Shaping a nanobody against a bacterial FlgD/Vpr Ig-like domain

The surface this nanobody covers on the bacterial FlgD/Vpr Ig-like domain-containing protein is a stretch of beta strands and an adjoining loop, with hydrophobic side chains lying beside lysines and arginines. All structures and binding outcomes here are computed predictions, not assay measurements.

Target: MKNSILSGPLNQKKQIPKKYALYQNYPNPFNPTTVIRYDLPFAGRVDLEIYNILGQRVKTLVSAYQSAGRKSVVWDGKNDAGNLVSSGIYIYRMKTAKFRKCLKLVVLK

Starting nanobody: EVQLVESGGGLVQAGGSLRLSCAASGFTFSDYVMTWYRQAPGKEREWVAAITWDGSTEYADSVKGRFTISRDNSKNTVYLQMNSLKPEDTAVYYCNVLDFSGEYGPKRYWGQGTQVTVSS

Computed backbone of the complex, before any changes:
Amino acid sequence: MKNSILSGPLNQKKQIPKKYALYQNYPNPFNPTTVIRYDLPFAGRVDLEIYNILGQRVKTLVSAYQSAGRKSVVWDGKNDAGNLVSSGIYIYRMKTAKFRKCLKLVVLK
Amino acid sequence: EVQLVESGGGLVQAGGSLRLSCAASGFTFSDYVMTWYRQAPGKEREWVAAITWDGSTEYADSVKGRFTISRDNSKNTVYLQMNSLKPEDTAVYYCNVLDFSGEYGPKRYWGQGTQVTVSS
């Protein structure tokens, strides 16, 4: 019998996604943390950054070469200096050599 | 190629209202934030309001409750409704687009501005 959702690693043998994707974070709005999921059909360099509505970068969540697969990263609402950001609208941006997408998220306090 | 043209500025008495418009051309949409900034004589440019591609808004504390940003996608135009105006709101108002689709992060484009003068 397969393990439940909460026990051990699930879906260790994940299928390689067929296309790039950036998904809406969950929960949204969030407090204190949210999960951002994204898909890589090919290995490559990935940047995933958080900006405020003024275009200032507040957090770099991913800046690395990654294998193909389904990915996730947690954001705890802190900037690169480790301080909590203010409540409000933020934009997260995924960039690879072949894919760019932005989505909006909302921080609650 | 991106062009932003502000209009609607003028002279108004304290307590009055104005509606600014920003007509945009040279881009279609997606992955952008439209903003209003203002600059009073001898002061630094300051942020006033922002609206995202999906219509979510934020405001500077000094204008919250008095100003409303909105958009009309059919006209590719963003508006700033300014109510209960004060002499302190006197400034050149600039429309700005923040384009998140650029290769090196967000890219900013400015209009030429429209003057708002509020007399006491």

Numbering runs sequentially along each chain, not by an antibody scheme. Mutations are always in the binder, and each round is compared with the running best, initially the starting nanobody.

1. Gly105Trp replaces a CDR3 glycine that only grazes target Tyr51 and Arg93. When it comes to this mutation, predicted binding gets much worse. No reliable pose emerges, so there are no contacts to read, but the spot may lack room for so large a ring.

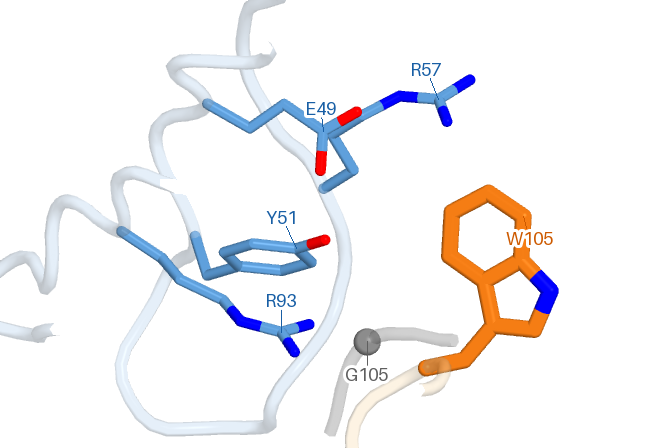
Gly105Trp near target Tyr51 and Arg93, with the old side chain gray, the new one orange and target residues blue. Here and below, any dashes link polar atoms that lie close in one sampled model; the text goes by what most predictions agree on, which may be fewer bonds.

2. Leu98Ile alters a CDR3 residue resting on target loop residues Leu54 and Gly55. Against the running best, the prediction is better, and Ile98 is kept. It holds the same contacts, while binder Phe100 reaches target Gly55 and binder Ser101 gains a backbone hydrogen bond to target Arg100. The beta-branched side chain may help settle CDR3.

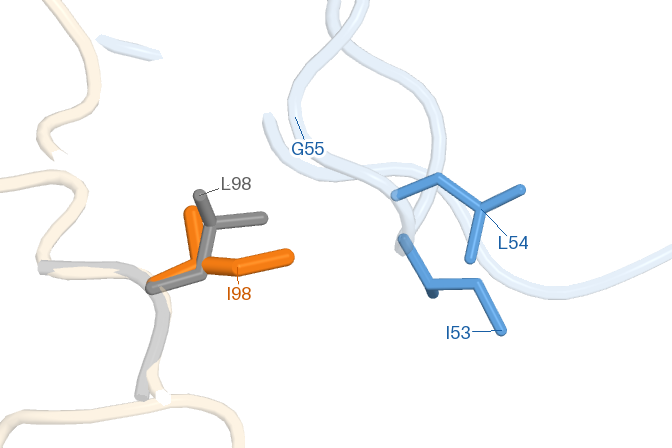
Leu98Ile beside target Ile53, Leu54 and Gly55.

3. Ile98Val shortens that same side chain, and Arg108His replaces a CDR3 residue hydrogen-bonded to the backbone of target Leu54. With both, predicted binding weakens. His108 retains the bond, but Val98 only skims the loop, and binder Ser101 loses its bond to target Arg100. Valine may be too short, though the mutations are not tested separately.

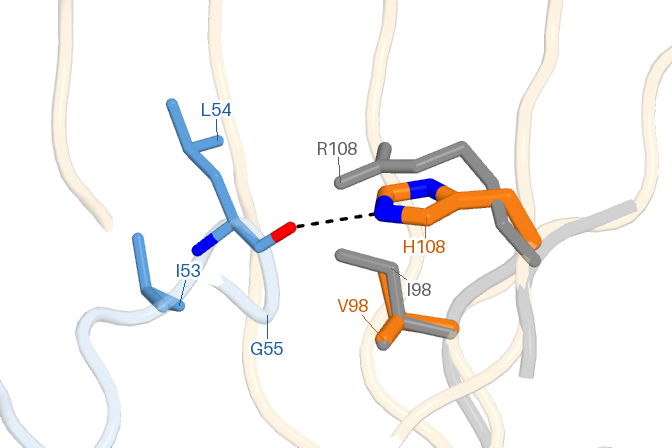
Ile98Val and Arg108His by target Ile53, Leu54 and Gly55.

4. Thr52Leu changes a CDR2 residue that hardly reaches target Ile89 and Lys104. Here, modelled binding gets better, and Leu52 carries forward. It lies against target Ile89, Ile91 and Lys104, probably filling a hydrophobic gap that the short, polar threonine leaves open. Binder Ala50 and Ser56 give up some packing, while Asp31 picks up target Cys102.

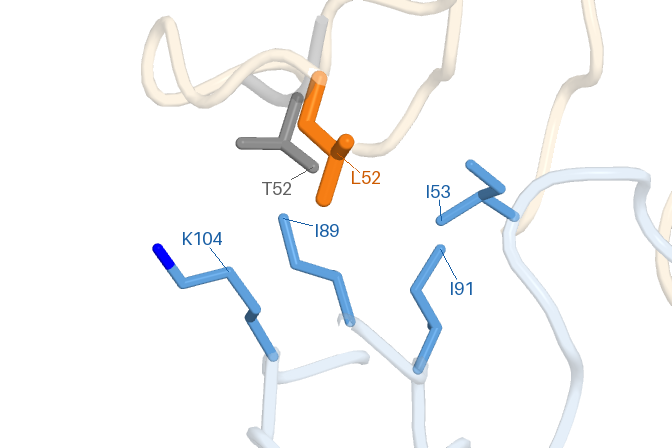
Thr52Leu among target Ile89, Ile91 and Lys104.

5. Asp54Ala removes a CDR2 carboxylate that sits against target Lys104 and forms a salt bridge with it. The prediction comes out worse than the running best. Ala54 makes no lasting contact, and binder Leu52 slips off target Ile89. The charge pair likely helps anchor CDR2.

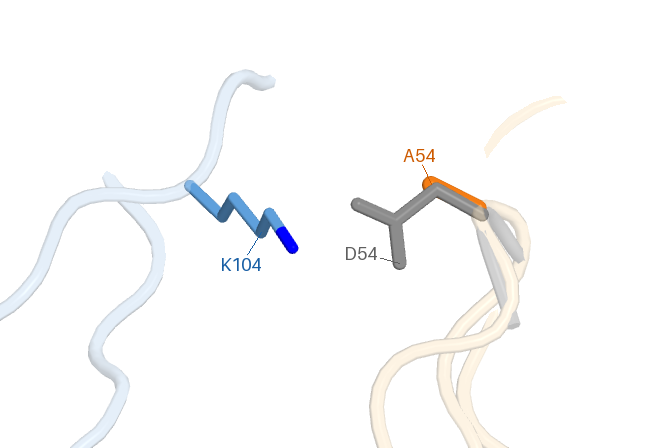
Asp54Ala next to target Lys104.

6. Glu58Arg reverses the charge of a CDR2 residue that contacts target Ile53 and Ile89 and hydrogen-bonds to the Ile89 backbone. With arginine, predicted binding weakens sharply. Only the Ile53 contact survives. Arginine cannot stand in as a hydrogen-bond acceptor, and its charge probably suits this basic surface poorly.

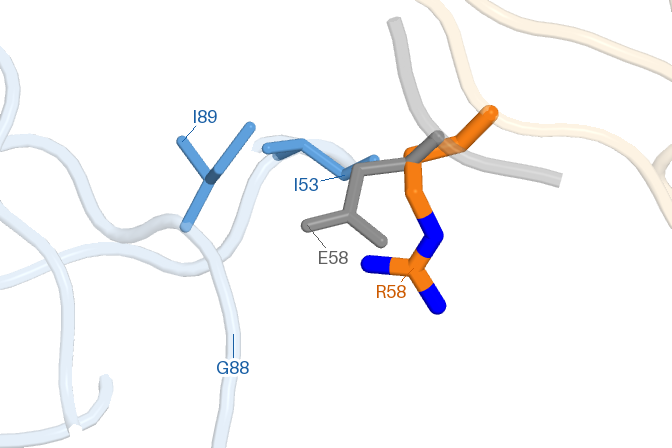
Glu58Arg near target Ile53, Gly88 and Ile89.

7. Ser56Leu replaces a CDR2 hydroxyl that hydrogen-bonds to target Lys104. For this swap, computed binding gets worse. Leu56 leans on target Ile89 and Lys104, but the hydroxyl's bond is gone, and binder Leu52, Trp53 and Glu58 each lose an interaction. The leucine seems to crowd its neighbors.

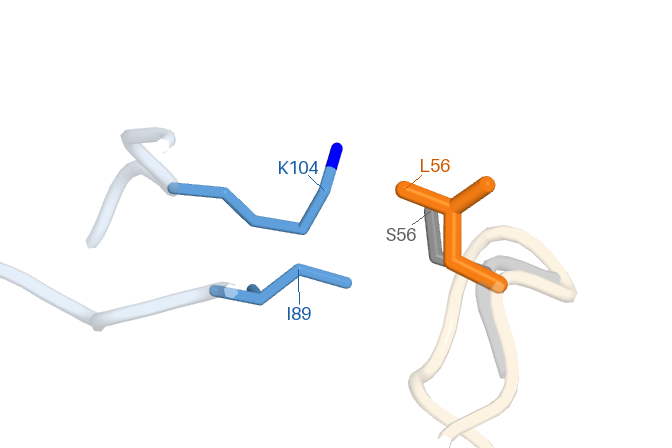
Ser56Leu beside target Ile89 and Lys104.

8. Ser56Ala removes the same hydroxyl, while Phe100Asp replaces a CDR3 ring that lies on target Tyr51, Gly55 and Ile91 and bonds through its backbone to Arg93. Relative to the running best, the pair is predicted to be far worse. The model finds no convincing pose. Putting a charge on a hydrophobic patch is a plausible cause, but the lost hydroxyl may contribute.

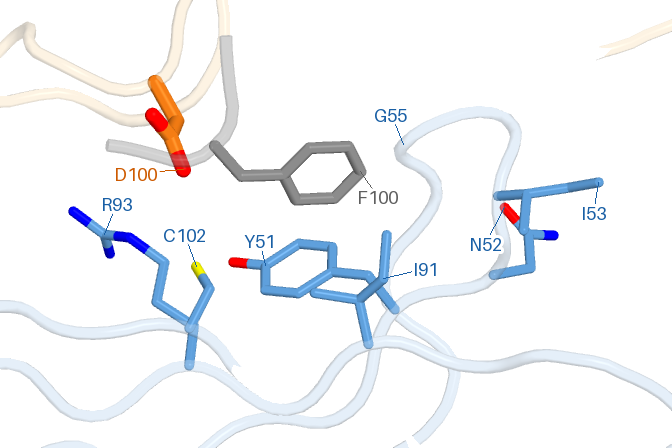
Phe100Asp laid onto the earlier design's pose, near target Tyr51, Gly55, Ile91 and Arg93.

9. Val33His enlarges a CDR1 residue in faint contact with target Ile53 and Ile91. With histidine, expected binding falls steeply. His33 presses on Ile53 and hydrogen-bonds to its backbone, yet binder Asp31 and Asp54 lose their packing on target Cys102 and Lys104, respectively. The larger side chain may nudge the binder out of position.

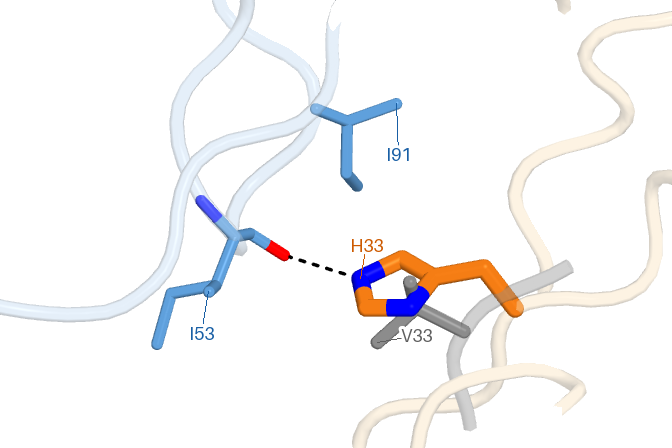
Val33His facing target Ile53 and Ile91.

10. Ser30Ile and Asp31Trp both fall in CDR1, where Ser30 has no stable target contact and Asp31 touches target Cys102. When it comes to this pair, predicted binding gets better, and both are kept. Trp31 spreads across target Arg100, Lys101 and Cys102, while Ile30 still makes no lasting contact. A broad ring suits the long aliphatic stems of basic residues, which could explain the gain, although neither mutation is tried alone.

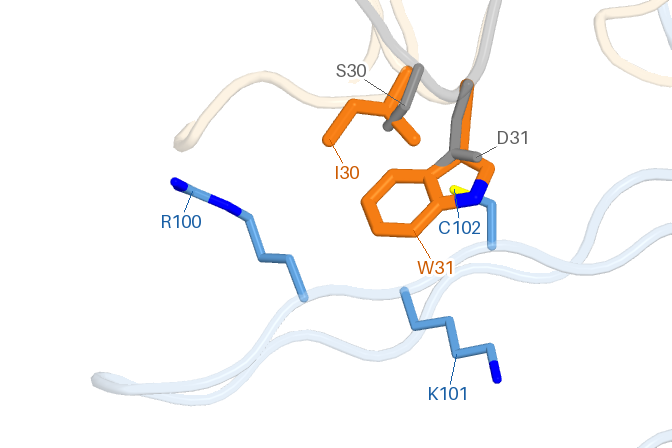
Asp31Trp and Ser30Ile, with target Arg100, Lys101 and Cys102.

11. Gly102Pro and Pro106Ser alter CDR3, where Gly102 makes a backbone hydrogen bond to target Arg93 and Pro106 rests on target Tyr51. The modelled result is worse than the running best. Both interactions disappear, although binder Gly105 now bonds to Arg93. Proline restricts the backbone and serine offers little to pack with, so either could be responsible.

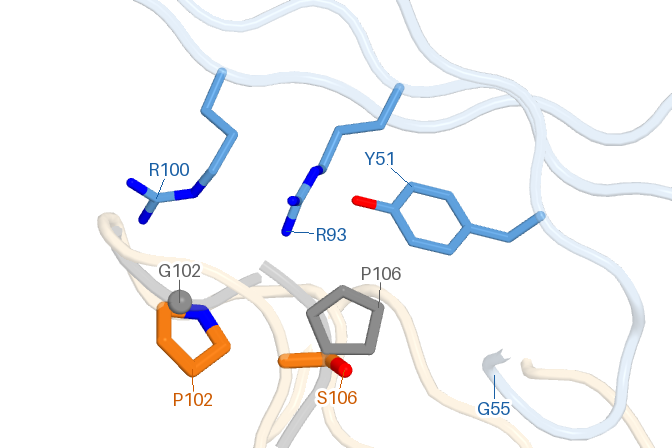
Gly102Pro and Pro106Ser near target Tyr51, Gly55, Arg93 and Arg100.

12. Asp54Thr replaces the salt-bridge partner of target Lys104, and Phe100Trp enlarges the ring on target Tyr51, Gly55 and Ile91. With these two, predicted binding weakens greatly. Thr54 touches Lys104 without the charge pair, while Trp100 adds packing on target Arg93 and Cys102. The lost bridge fits round 5, but the bigger ring may carry its own cost.

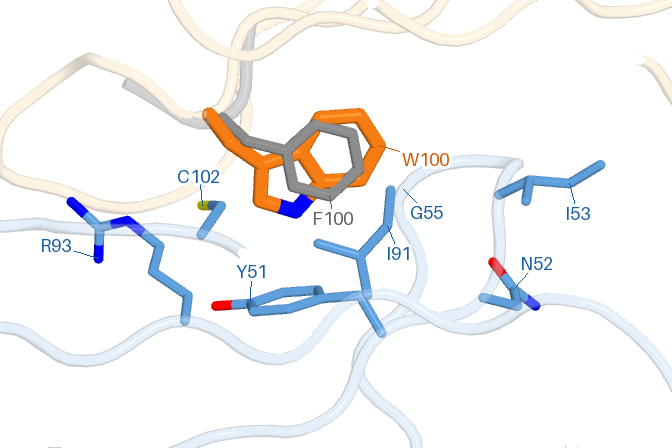
Phe100Trp among target Tyr51, Gly55, Ile91, Arg93 and Cys102.

13. Val33Met puts a long, flexible side chain where valine brushes target Ile53 and Ile91. In this round, computed binding gets worse. Met33 reaches Ile53, but binder Ile98 comes off target Leu54, and binder Phe100 trades target Gly55 for Cys102. The added length appears to disturb CDR3.

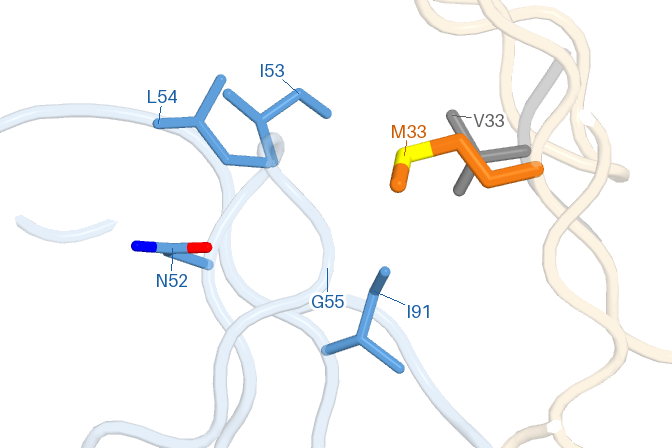
Val33Met near target Ile53, Leu54, Gly55 and Ile91.

14. Val33Ile adds a carbon to that lightly touching valine, and Phe100Thr removes the ring from target Tyr51, Gly55 and Ile91. Compared with the running best, the prediction is much worse. Ile33 meets target Ile53, but Thr100 keeps only the backbone bond to target Arg93. The lost aromatic packing is a likely cause, though Ile33 may share the blame.

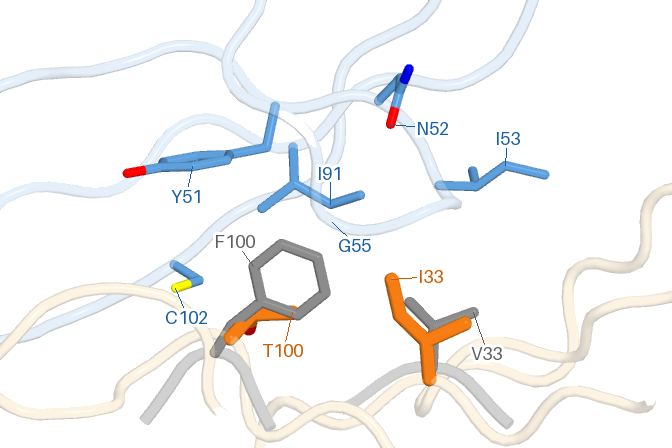
Phe100Thr and Val33Ile by target Tyr51, Ile53, Gly55 and Ile91.

15. Phe100Tyr adds a hydroxyl to the same ring, and Glu103Arg changes a CDR3 residue whose backbone bonds to target Lys95. With both, predicted binding holds about steady, and the running best stays. Tyr100 preserves the packing and adds hydrogen bonds to the backbone of target Asn52, Ile53 and Gly55. Arg103 gains a backbone bond to target Arg93 but brings positive charge near target Arg100. Gains and costs may cancel, or both mutations may be neutral.

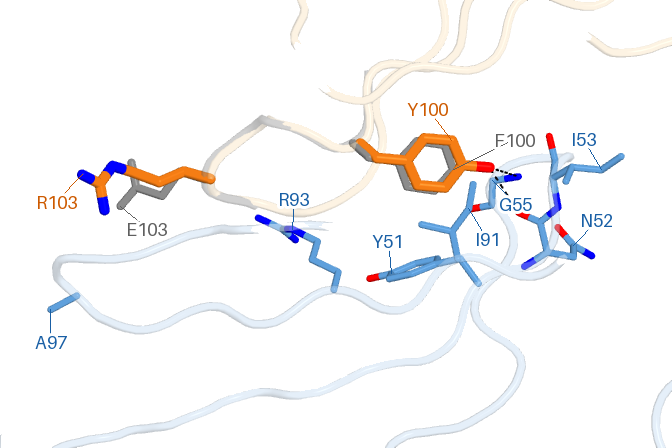
Phe100Tyr and Glu103Arg, with target Tyr51, Asn52, Ile53, Gly55 and Arg93.

16. Val33Leu again changes the valine lying just off target Ile53 and Ile91. As for leucine, modelled binding gets worse. Leu33 sits against Ile53 and nothing is lost elsewhere, so the contacts do not explain the drop. Together with histidine and methionine, it suggests limited room.

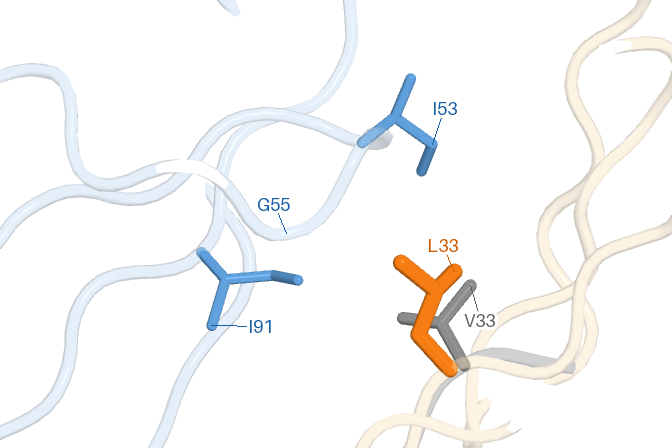
Val33Leu near target Ile53, Gly55 and Ile91.

17. Val33Lys places a charge by target Ile53 and Ile91, which valine scarcely contacts, while Ile98Thr makes the residue on target Leu54 and Gly55 polar. The pair is predicted to fare far worse than the running best. No dependable pose results. Both mutations probably sit badly against these nonpolar residues, and their effects cannot be separated.

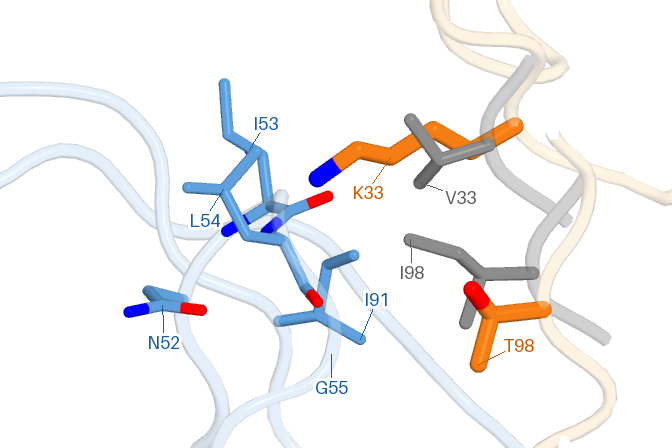
Val33Lys and Ile98Thr laid onto the earlier design's pose, near target Ile53, Leu54, Gly55 and Ile91.

18. Gly105Asp adds a carboxylate where glycine only brushes target Tyr51 and Arg93. With aspartate, expected binding is essentially unchanged, and the mutation is not kept. Asp105 forms a salt bridge with target Arg57 but also approaches target Glu49, so attraction and repulsion may offset each other. Glycine itself seems dispensable, which points to bulk as the trouble in round 1.

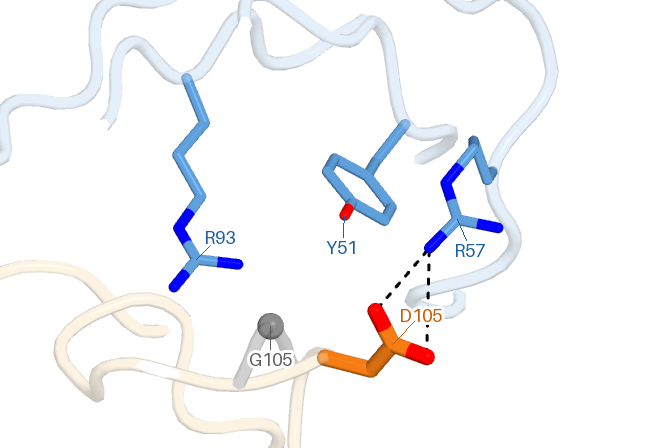
Gly105Asp near target Tyr51, Arg57 and Arg93.

19. Asp54Asn neutralizes the partner of target Lys104, and Glu103Val replaces the residue whose backbone bonds to target Lys95. When it comes to these mutations, predicted binding gets worse. Asn54 touches Lys104 without a salt bridge, and the backbone bond at Val103 moves to target Arg93. This fits a need for negative charge at binder position 54, though valine may matter too.

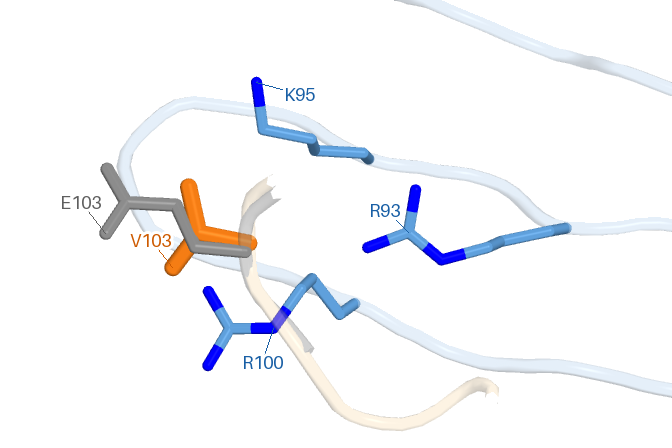
Glu103Val near target Arg93, Lys95 and Arg100.

The best design overall comes from round 10 and carries Ser30Ile, Asp31Trp, Thr52Leu and Leu98Ile. It is predicted to bind far better than the starting nanobody, with a confidently modelled interface.

Final nanobody: EVQLVESGGGLVQAGGSLRLSCAASGFTFIWYVMTWYRQAPGKEREWVAAILWDGSTEYADSVKGRFTISRDNSKNTVYLQMNSLKPEDTAVYYCNVIDFSGEYGPKRYWGQGTQVTVSS

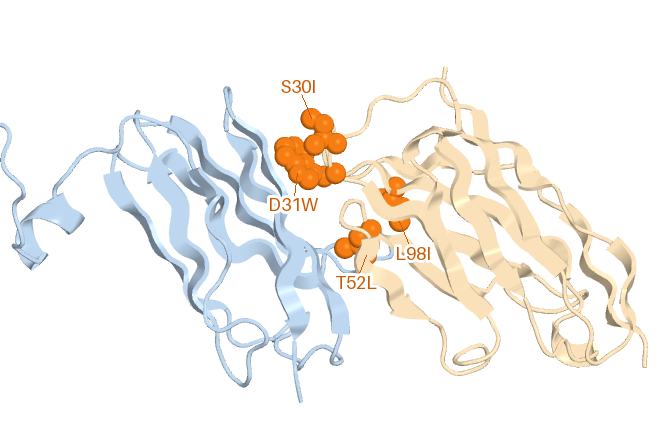
The whole final complex, with the target pale blue, the binder pale orange and side chains that differ from the start as orange spheres.

The predictions favor closely fitted hydrophobic side chains on this target: binder Leu52 on target Ile89 and Ile91, Ile98 on target Leu54 and Gly55, and Phe100, or possibly tyrosine, over target Tyr51 and Ile91. Binder Trp31, introduced alongside Ile30, covers target Arg100 to Cys102. Binder Trp47 and Trp53 also supply packing but are never varied.

Around that core, the predictions favor binder Asp54 and Ser56 as polar partners for target Lys104, Glu58 for the target Ile89 backbone, and a CDR3 backbone free to bond with target Arg93, Lys95 and Arg100. On the binder, they argue against enlarging Val33, placing leucine at 56 or tryptophan at 105, removing the charge at 54 or reversing it at 58. Small or polar replacements at 98 and 100 also look unfavorable, though these appear only in paired mutations.